The target is a nuclear transport factor 2 family protein from Novosphingobium, possibly a single domain of it.

Target sequence: MIDDETELRQLLEKQRIWECLLRYTRGMDRLDRELTLSAYHDGAMEDHGAVIAPYDQFVDRVLEVHRRDDVATQHYMTNFWCEVDGDAAHAETYMFCYMVKPVAPDICAFGRTVDRLEKRDGRWGIVDRVSIKEGITHFEQVEAGGFFAMKPQSLAQAARDRSDASYRRPVIVARD

Starting nanobody: EVQLVESGGGLVQAGGSLRLSCVASGINISNNYLAWYRQPPGNERDWVATILGGHTFYADSVKGRFTVSRDNAKNTLYLQMNSLEPEDTATYYCWDFFDYIWGQGTLVTVSS

Predicted structure:
């Protein structure tokens, strides 16, 4: 029988792990190297299939390509399954990534990440990540005609740097 | 060890044809997202063509002149380039999107 204090600790640690994984996806989507790397511990390894590399080398390879080729991504994490045993944890997350490219069809890649995590100095981080590729499809964009019309003062214009509204603290919508 | 090696580049006169090859090793290219890019001298790398499963996509500048194809038995991606123009002069690279791997490139020079 697990008492409430132990169960609440488990929930808290799983939430912390979830937020760790979200730093990776937000970081990738905003081309934010520091945020992306903060999801990992030093010495972590990424197995991405054909590329098996230290976490920072893998992240730098991806960011370099996405920046150079203007690949905009939206990573969606679902079906979080996490097992915590003290300062060790394993997580499986389903993921699909919608990718917008200026001159090629939009694509959606989907699969799973399988992560081994450790808590070090009160902080969860990925130590080993396996990215399992399960599929890819493509989309043709409809011409948006006025879809992105914005008032001059709007914060809704997306940016893939620190000017993006998501970095404003506090984010403030002007009032009249 | 995963490698992509391009070949088949060279000097050709305008209106001519070339076929580029990209041989993959260490991965099976069947059903992968594979592309050709090119980098004109002094310019940025531009997308040329993509093959994804049984679907092909082309930049407007090469539609009707270039054909991308794949031979799974030879683990090879091809780019057939016809009606070449001086503006097609570039180093051509093959790209494996999911593995984030470029080839070394092969130079194509189209003379007037």
């Amino acid at each position: 029988m697990i008492d409430d204090e132990t169960e609440l600790r488990q929930l808290l640690e799983k939430q912390r792990i979830w937020e760790c994984l979200l730093r990776y996806t937000r970081g990738m989507d905003r081309l934010d190297r520091e945020l992306t790397l903060s999801a990992y511990h030093d010495g972590a390894m990424e197995d991405h299939g054909a590329v098996i590399a230290p976490y920072d080398q893998f992240v730098d390879r991806v960011l370099e390509v996405h920046r150079r080729d203007d690949v905009a991504t939206q990573h969606y994490m679902t079906n979080f399954w996490c097992e915590v045993d003290g300062d060790a944890a394993h997580a499986e997350t389903y993921m699909f990534c919608y990718m917008v490219k200026p001159v090629a069809p939009d694509i959606c890649a989907f699969g799973r990440t399988v992560d081994r995590l450790e808590k070090r100095d009160g902080r969860w981080g990925i130590v080993d990540r396996v990215s399992i590729k399960e599929g890819i499809t493509h989309f043709e964009q409809v011409e948006a005609g006025g879809f992105f019309a914005m008032k001059p003062q709007s914060l809704a214009q997306a940016a893939r740097d620190r000017s993006d509204a998501s970095y404003r603290r506090p984010v403030i919508v002007a009032r009249d | 060890e995963v490698q992509l090696v391009e070949s088949g580049g060279g000097l050709v006169q305008a209106g001519g044809s070339l076929r580029l090859s990209c041989v993959a090793s260490g991965i099976n290219i069947s059903n992968n997202y594979l592309a050709w890019y090119r980098q004109p001298p002094g310019n940025e790398r531009d997308w040329v063509a993509t093959i994804l499963g049984g679907h092909t996509f082309y930049a407007d500048s090469v539609k009707g002149r270039f054909t991308v194809s794949r031979d799974n038995a030879k683990n090879t991606l091809y780019l057939q380039m016809n009606s070449l123009e001086p503006e097609d002069t570039a180093t051509y690279y093959c790209w494996d999107f999911f593995d984030y791997i470029w080839g070394q490139g092969t130079l194509v020079t189209v003379s007037s």

All structures and outcomes here are predicted by computation; none is measured. Numbering is sequential along each chain, not an antibody scheme.

The starting design is the first incumbent. Its CDR3 lies across the site: Phe97 and Phe98 rest on the target's strands, Asp99 forms a salt bridge with target Lys133, and Trp95 and Tyr100 meet the helix bearing target Val65. CDR1 and CDR2 cover the area around target Ile136 and His138.

## Variant 1: F57L, I101V

Binder Phe57 rests on target Pro105 and His138, and binder Ile101 on target Val51. Shrinking both is inferior by the score. No reliable pose emerges, and neither mutation can be singled out.

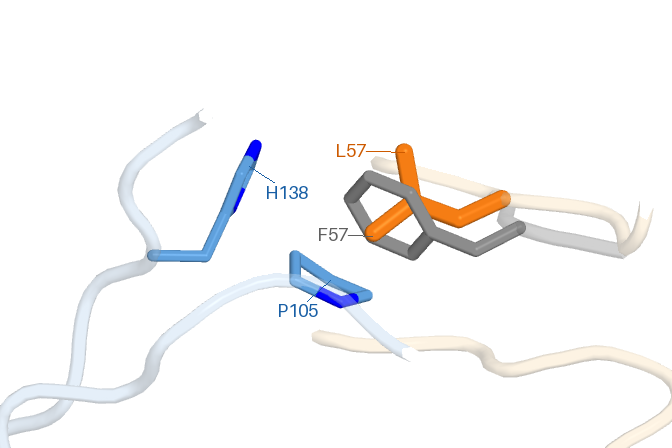
F57L near target Pro105 and His138, with the old side chain gray, the new one orange and target residues blue. These views use one predicted model apiece and draw its polar contacts as dashes; the description keeps to bonds found in a majority of the models.

## Variant 2: D99R, Y100N

Binder Asp99 pairs with target Lys133, while Tyr100 lies against target Arg61, Val62 and Val65 and hydrogen-bonds to His66. The variant is far inferior, with no dependable pose. Charge repulsion from the lysine and lost aromatic packing are both plausible causes.

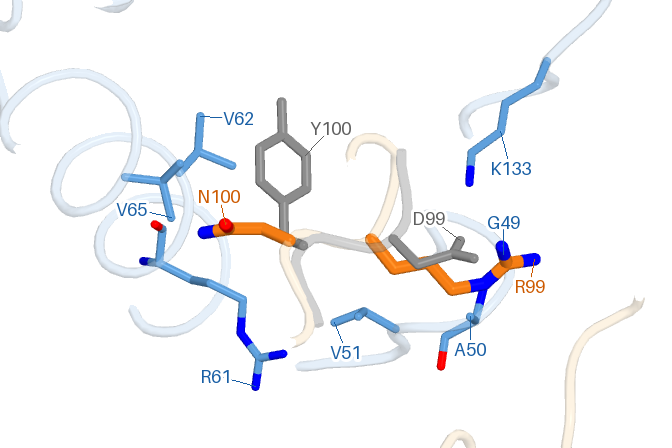
D99R and Y100N laid onto the incumbent's pose, near target Lys133, Arg61 and Val65.

## Variant 3: F98N

Binder Phe98 contacts target Ala109, Lys133 and Ile136. With asparagine, the score is essentially level. Asn98 makes a backbone hydrogen bond to target Lys133 and binder Phe97 spreads onto target Ala109 and Ile136, perhaps offsetting the missing ring. Binder Tyr33 loses its hydrogen bond to target Lys101.

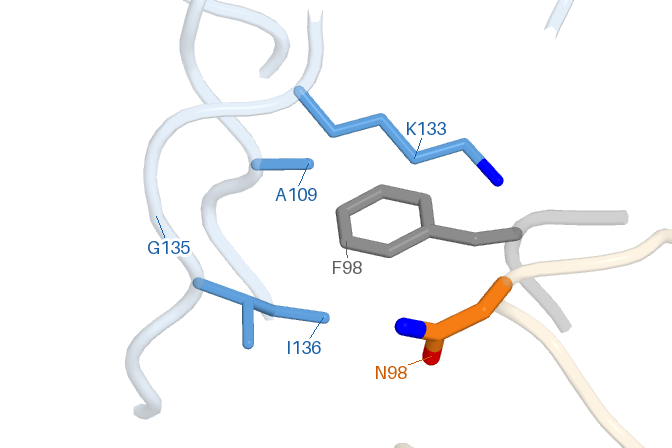
F98N beside target Ala109, Lys133 and Ile136.

## Variant 4: F98L, Y100L

Leucines replace binder Phe98, on the target's strands, and Tyr100, on its helix. The pair is superior by the score and becomes the incumbent. Leu98 touches target Lys133 and Ile136, adding a backbone hydrogen bond to the lysine. Leu100 keeps the backbone bond to target Arg61 but now nestles against His48 and Phe58. Branched side chains may fit here more easily, although Tyr33 again loses its hydrogen bond.

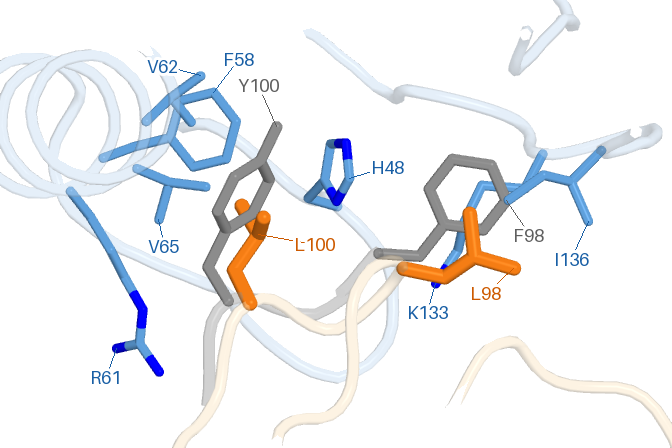
F98L and Y100L among target His48, Phe58, Lys133 and Ile136.

## Variant 5: Y33L, F97G

Binder Tyr33 covers target Ile107 and Ile136; Phe97 touches both, plus Met99 and Ala109. The score ranks this variant inferior. Leu33 only grazes the isoleucines and Gly97 holds no lasting contact, probably leaving this hydrophobic patch underfilled.

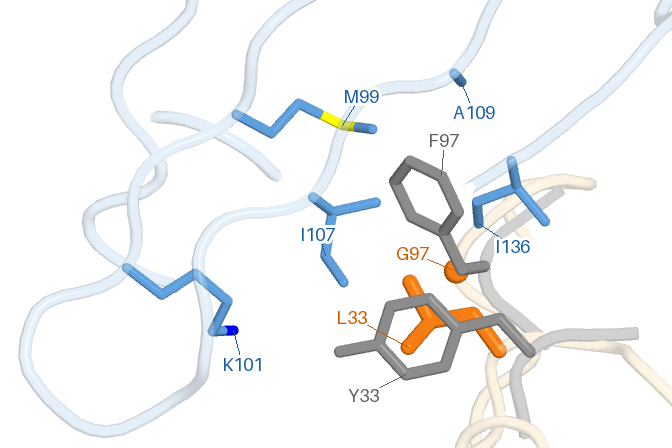
Y33L and F97G near target Met99, Ile107 and Ile136.

## Variant 6: D99Q

Binder Asp99 sits against target Ala50 and pairs with Lys133. Glutamine leaves the score about where it was, so the incumbent stays. Gln99 hydrogen-bonds to that lysine and to the alanine's backbone, which may compensate for the salt bridge.

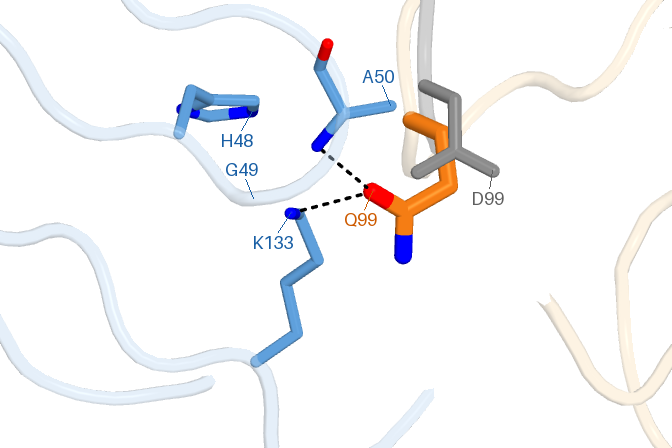
D99Q beside target Ala50 and Lys133.

## Variant 7: F57L

Binder Phe57, spanning target Pro105 and His138, is now mutated alone. The result is inferior. Leu57 reaches only the proline, suggesting that the ring's breadth is useful.

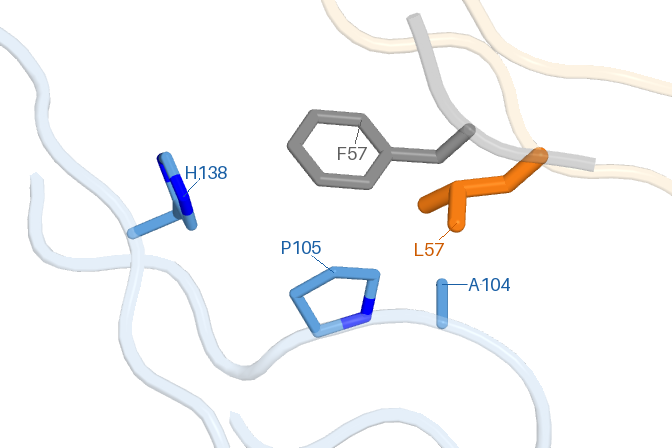
F57L beside target Pro105 and His138.

## Variant 8: L52A, L100Y

In the incumbent, binder Leu52 touches target His138, and Leu100 touches target His48 and Phe58. By the score, the variant is far inferior, and its placement is uncertain. Tyr100 is accommodated in the starting design, so the cost may depend on the surrounding residues.

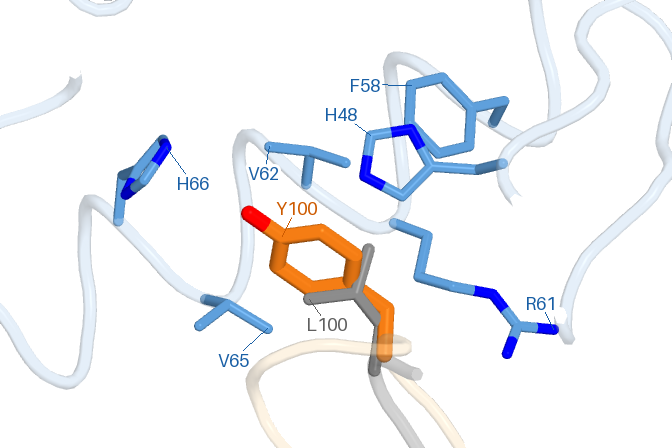
L100Y near target His48, Phe58 and Arg61.

## Variant 9: Y33I, W95Y

Binder Tyr33 lies on target Ile107 and Ile136, and Trp95 on target Val65. These mutations prove inferior, yielding no trustworthy pose. Both reduce side-chain size, so thinner packing is a possible cause.

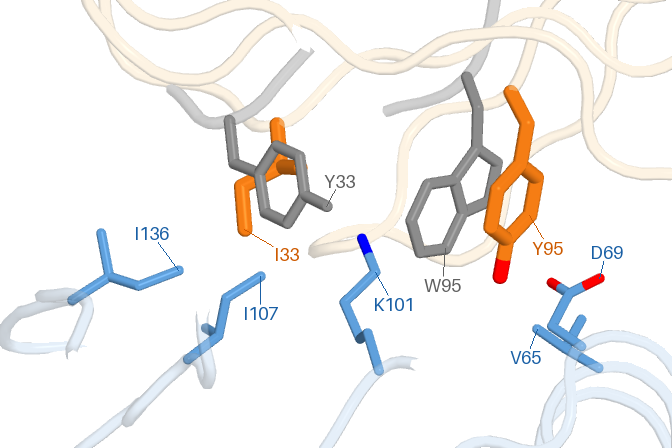
Y33I and W95Y near target Val65, Ile107 and Ile136.

## Variant 10: Y33S, L52F

Binder Tyr33 gives up the ring that covers the two target isoleucines, while Leu52, beside target His138, gains one. The exchange is inferior by the score. Without a settled pose, contacts cannot explain why.

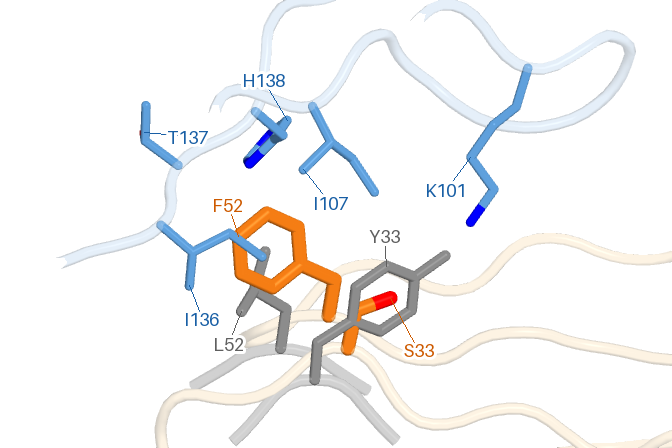
Y33S and L52F near target Ile107, Ile136 and His138.

## Variant 11: L52K

Lysine alone replaces binder Leu52 against target His138. It is far inferior, and the model cannot place the nanobody with confidence. A positive charge may be poorly suited to a spot near target Ile136 and Lys101.

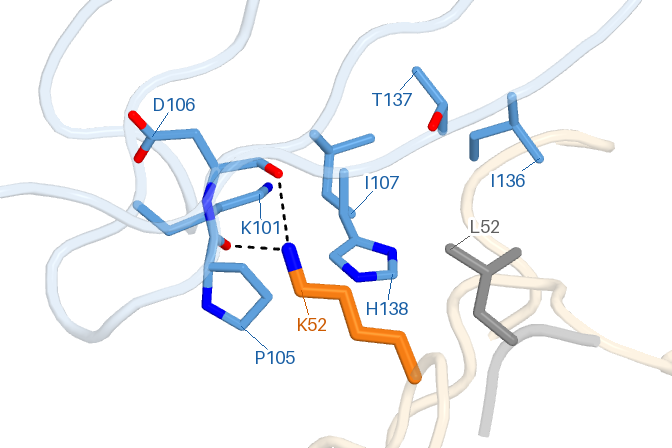
L52K near target Lys101, Ile136 and His138.

## Variant 12: Y33F, L100Q

Binder Tyr33, on the target isoleucines, loses its hydroxyl, and Leu100, on target His48 and Phe58, turns polar. The score finds this far inferior, and no convincing pose forms. Burying an amide may be costly, but the hydroxyl could matter too.

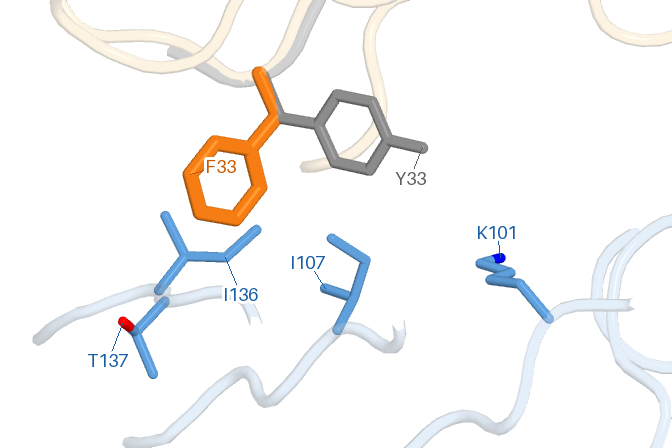
Y33F laid onto the incumbent's pose, near target Ile107 and Ile136.

## Variant 13: L52A, D99S

Binder Leu52, at target His138, and Asp99, at target Lys133, both shrink. The variant is on a par with the incumbent, which stays. Ala52 has no steady partner and Ser99 just brushes the target. The pose shifts, and binder Tyr33 and Tyr37 hydrogen-bond to target His138 and Lys101, respectively, perhaps balancing contacts lost by binder Val2, His55 and Phe57.

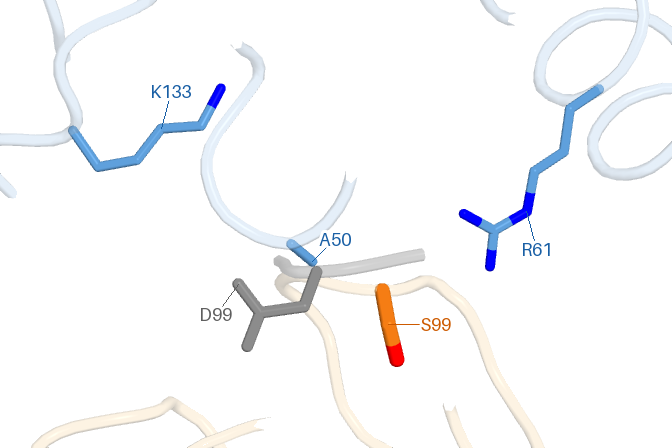
D99S near target Ala50, Arg61 and Lys133.

## Variant 14: F97L

Binder Phe97 touches target Met99, Ile107, Ala109 and Ile136. Leucine is superior by the score and is carried forward. Leu97 retains only the methionine contact, so added packing does not explain the gain; a smaller hydrophobe may simply sit with less strain.

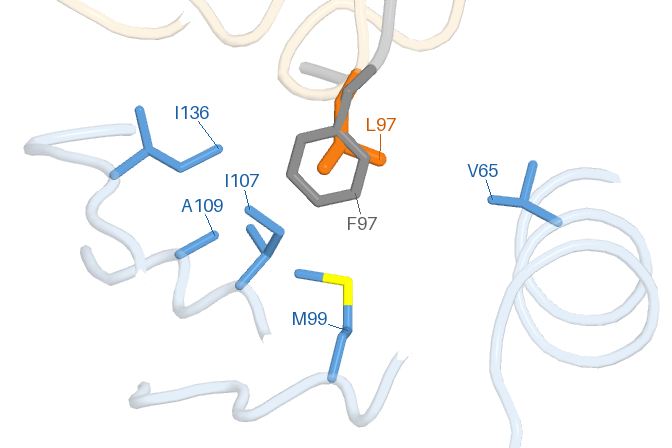
F97L near target Met99, Ile107 and Ile136.

## Variant 15: H55Y, D99I

Binder His55 leans on target His138, and Asp99 pairs with target Lys133. This combination comes out far inferior, lacking a credible pose. Isoleucine offers the lysine no polar partner, though the larger tyrosine may also contribute.

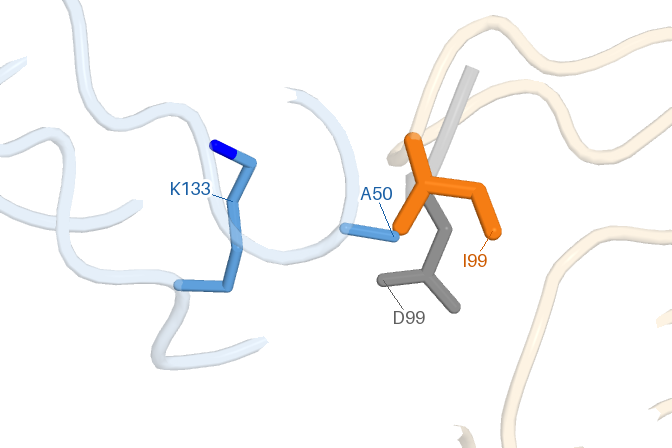
D99I beside target Ala50 and Lys133.

## Variant 16: N28T, D99E

Binder Asn28 has no persistent target contact, while Asp99 meets target Ala50 and Lys133. Superior by the score, this variant becomes the incumbent. Glu99 keeps the salt bridge and adds a hydrogen bond to the backbone of target Ala50, which binder Ile101 now also touches. Thr28 remains out of contact, making glutamate's longer reach the likelier cause, though it is not tested alone.

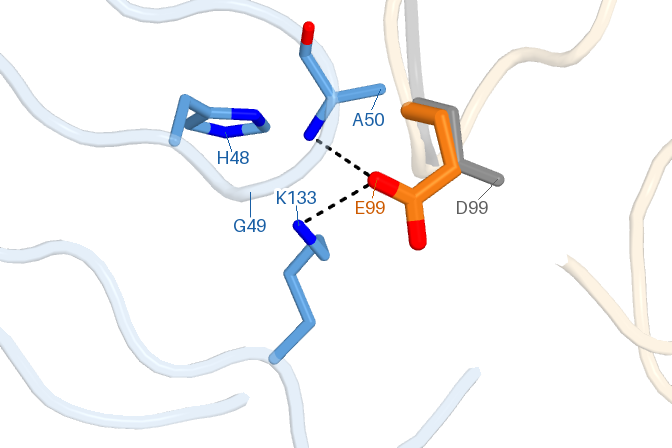
D99E beside target Ala50 and Lys133.

## Variant 17: L98F

Binder Leu98, against target Lys133 and Ile136, reverts to phenylalanine. The reversion is inferior. Phe98 touches target Ala109, Lys133 and Gly135 but misses Ile136, so the ring may be too bulky to seat as leucine does.

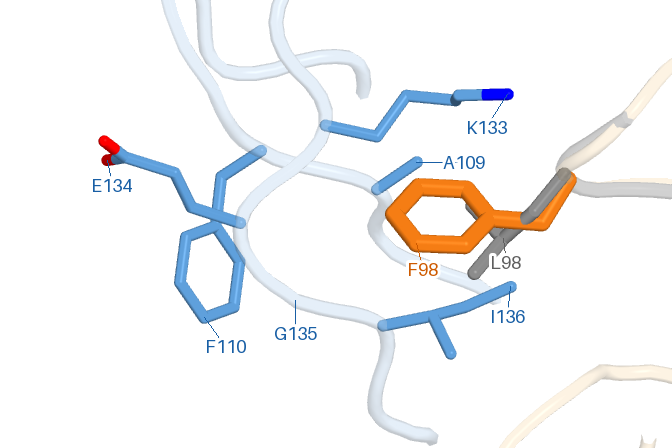
L98F among target Ala109, Lys133, Gly135 and Ile136.

## What the predictions favor

The best design is variant 16, carrying N28T, F97L, F98L, D99E and Y100L. It is far superior to the start by the score, and its predicted interface is moderately confident.

Final sequence: EVQLVESGGGLVQAGGSLRLSCVASGITISNNYLAWYRQPPGNERDWVATILGGHTFYADSVKGRFTVSRDNAKNTLYLQMNSLEPEDTATYYCWDLLELIWGQGTLVTVSS

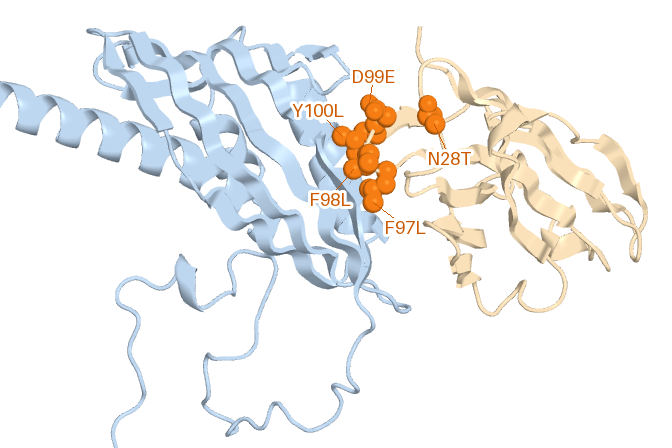
The final complex, with the target pale blue, the binder pale orange and side chains that differ from the start as orange spheres.

The predictions favor a CDR3 of medium-sized hydrophobes around one polar residue: Leu97 on target Met99, Leu98 on target Lys133 and Ile136, and Leu100 on target His48 and Phe58. Binder position 99 does best with glutamate, which reaches both target Lys133 and the Ala50 backbone, although neutral glutamine matches aspartate.

Around this core, they favor keeping binder Phe57 on target Pro105 and, on evidence from paired mutations only, Tyr33 on target Ile107 and Ile136 and Trp95 on target Val65. Binder Leu52 and His55 flank target His138.

The clearest things to avoid in the binder are lysine at 52, leucine at 57 and, in the final setting, phenylalanine at 97 or 98. Arginine or isoleucine at 99, an amide at 100 and glycine at 97 also fare poorly, but each only alongside a second mutation.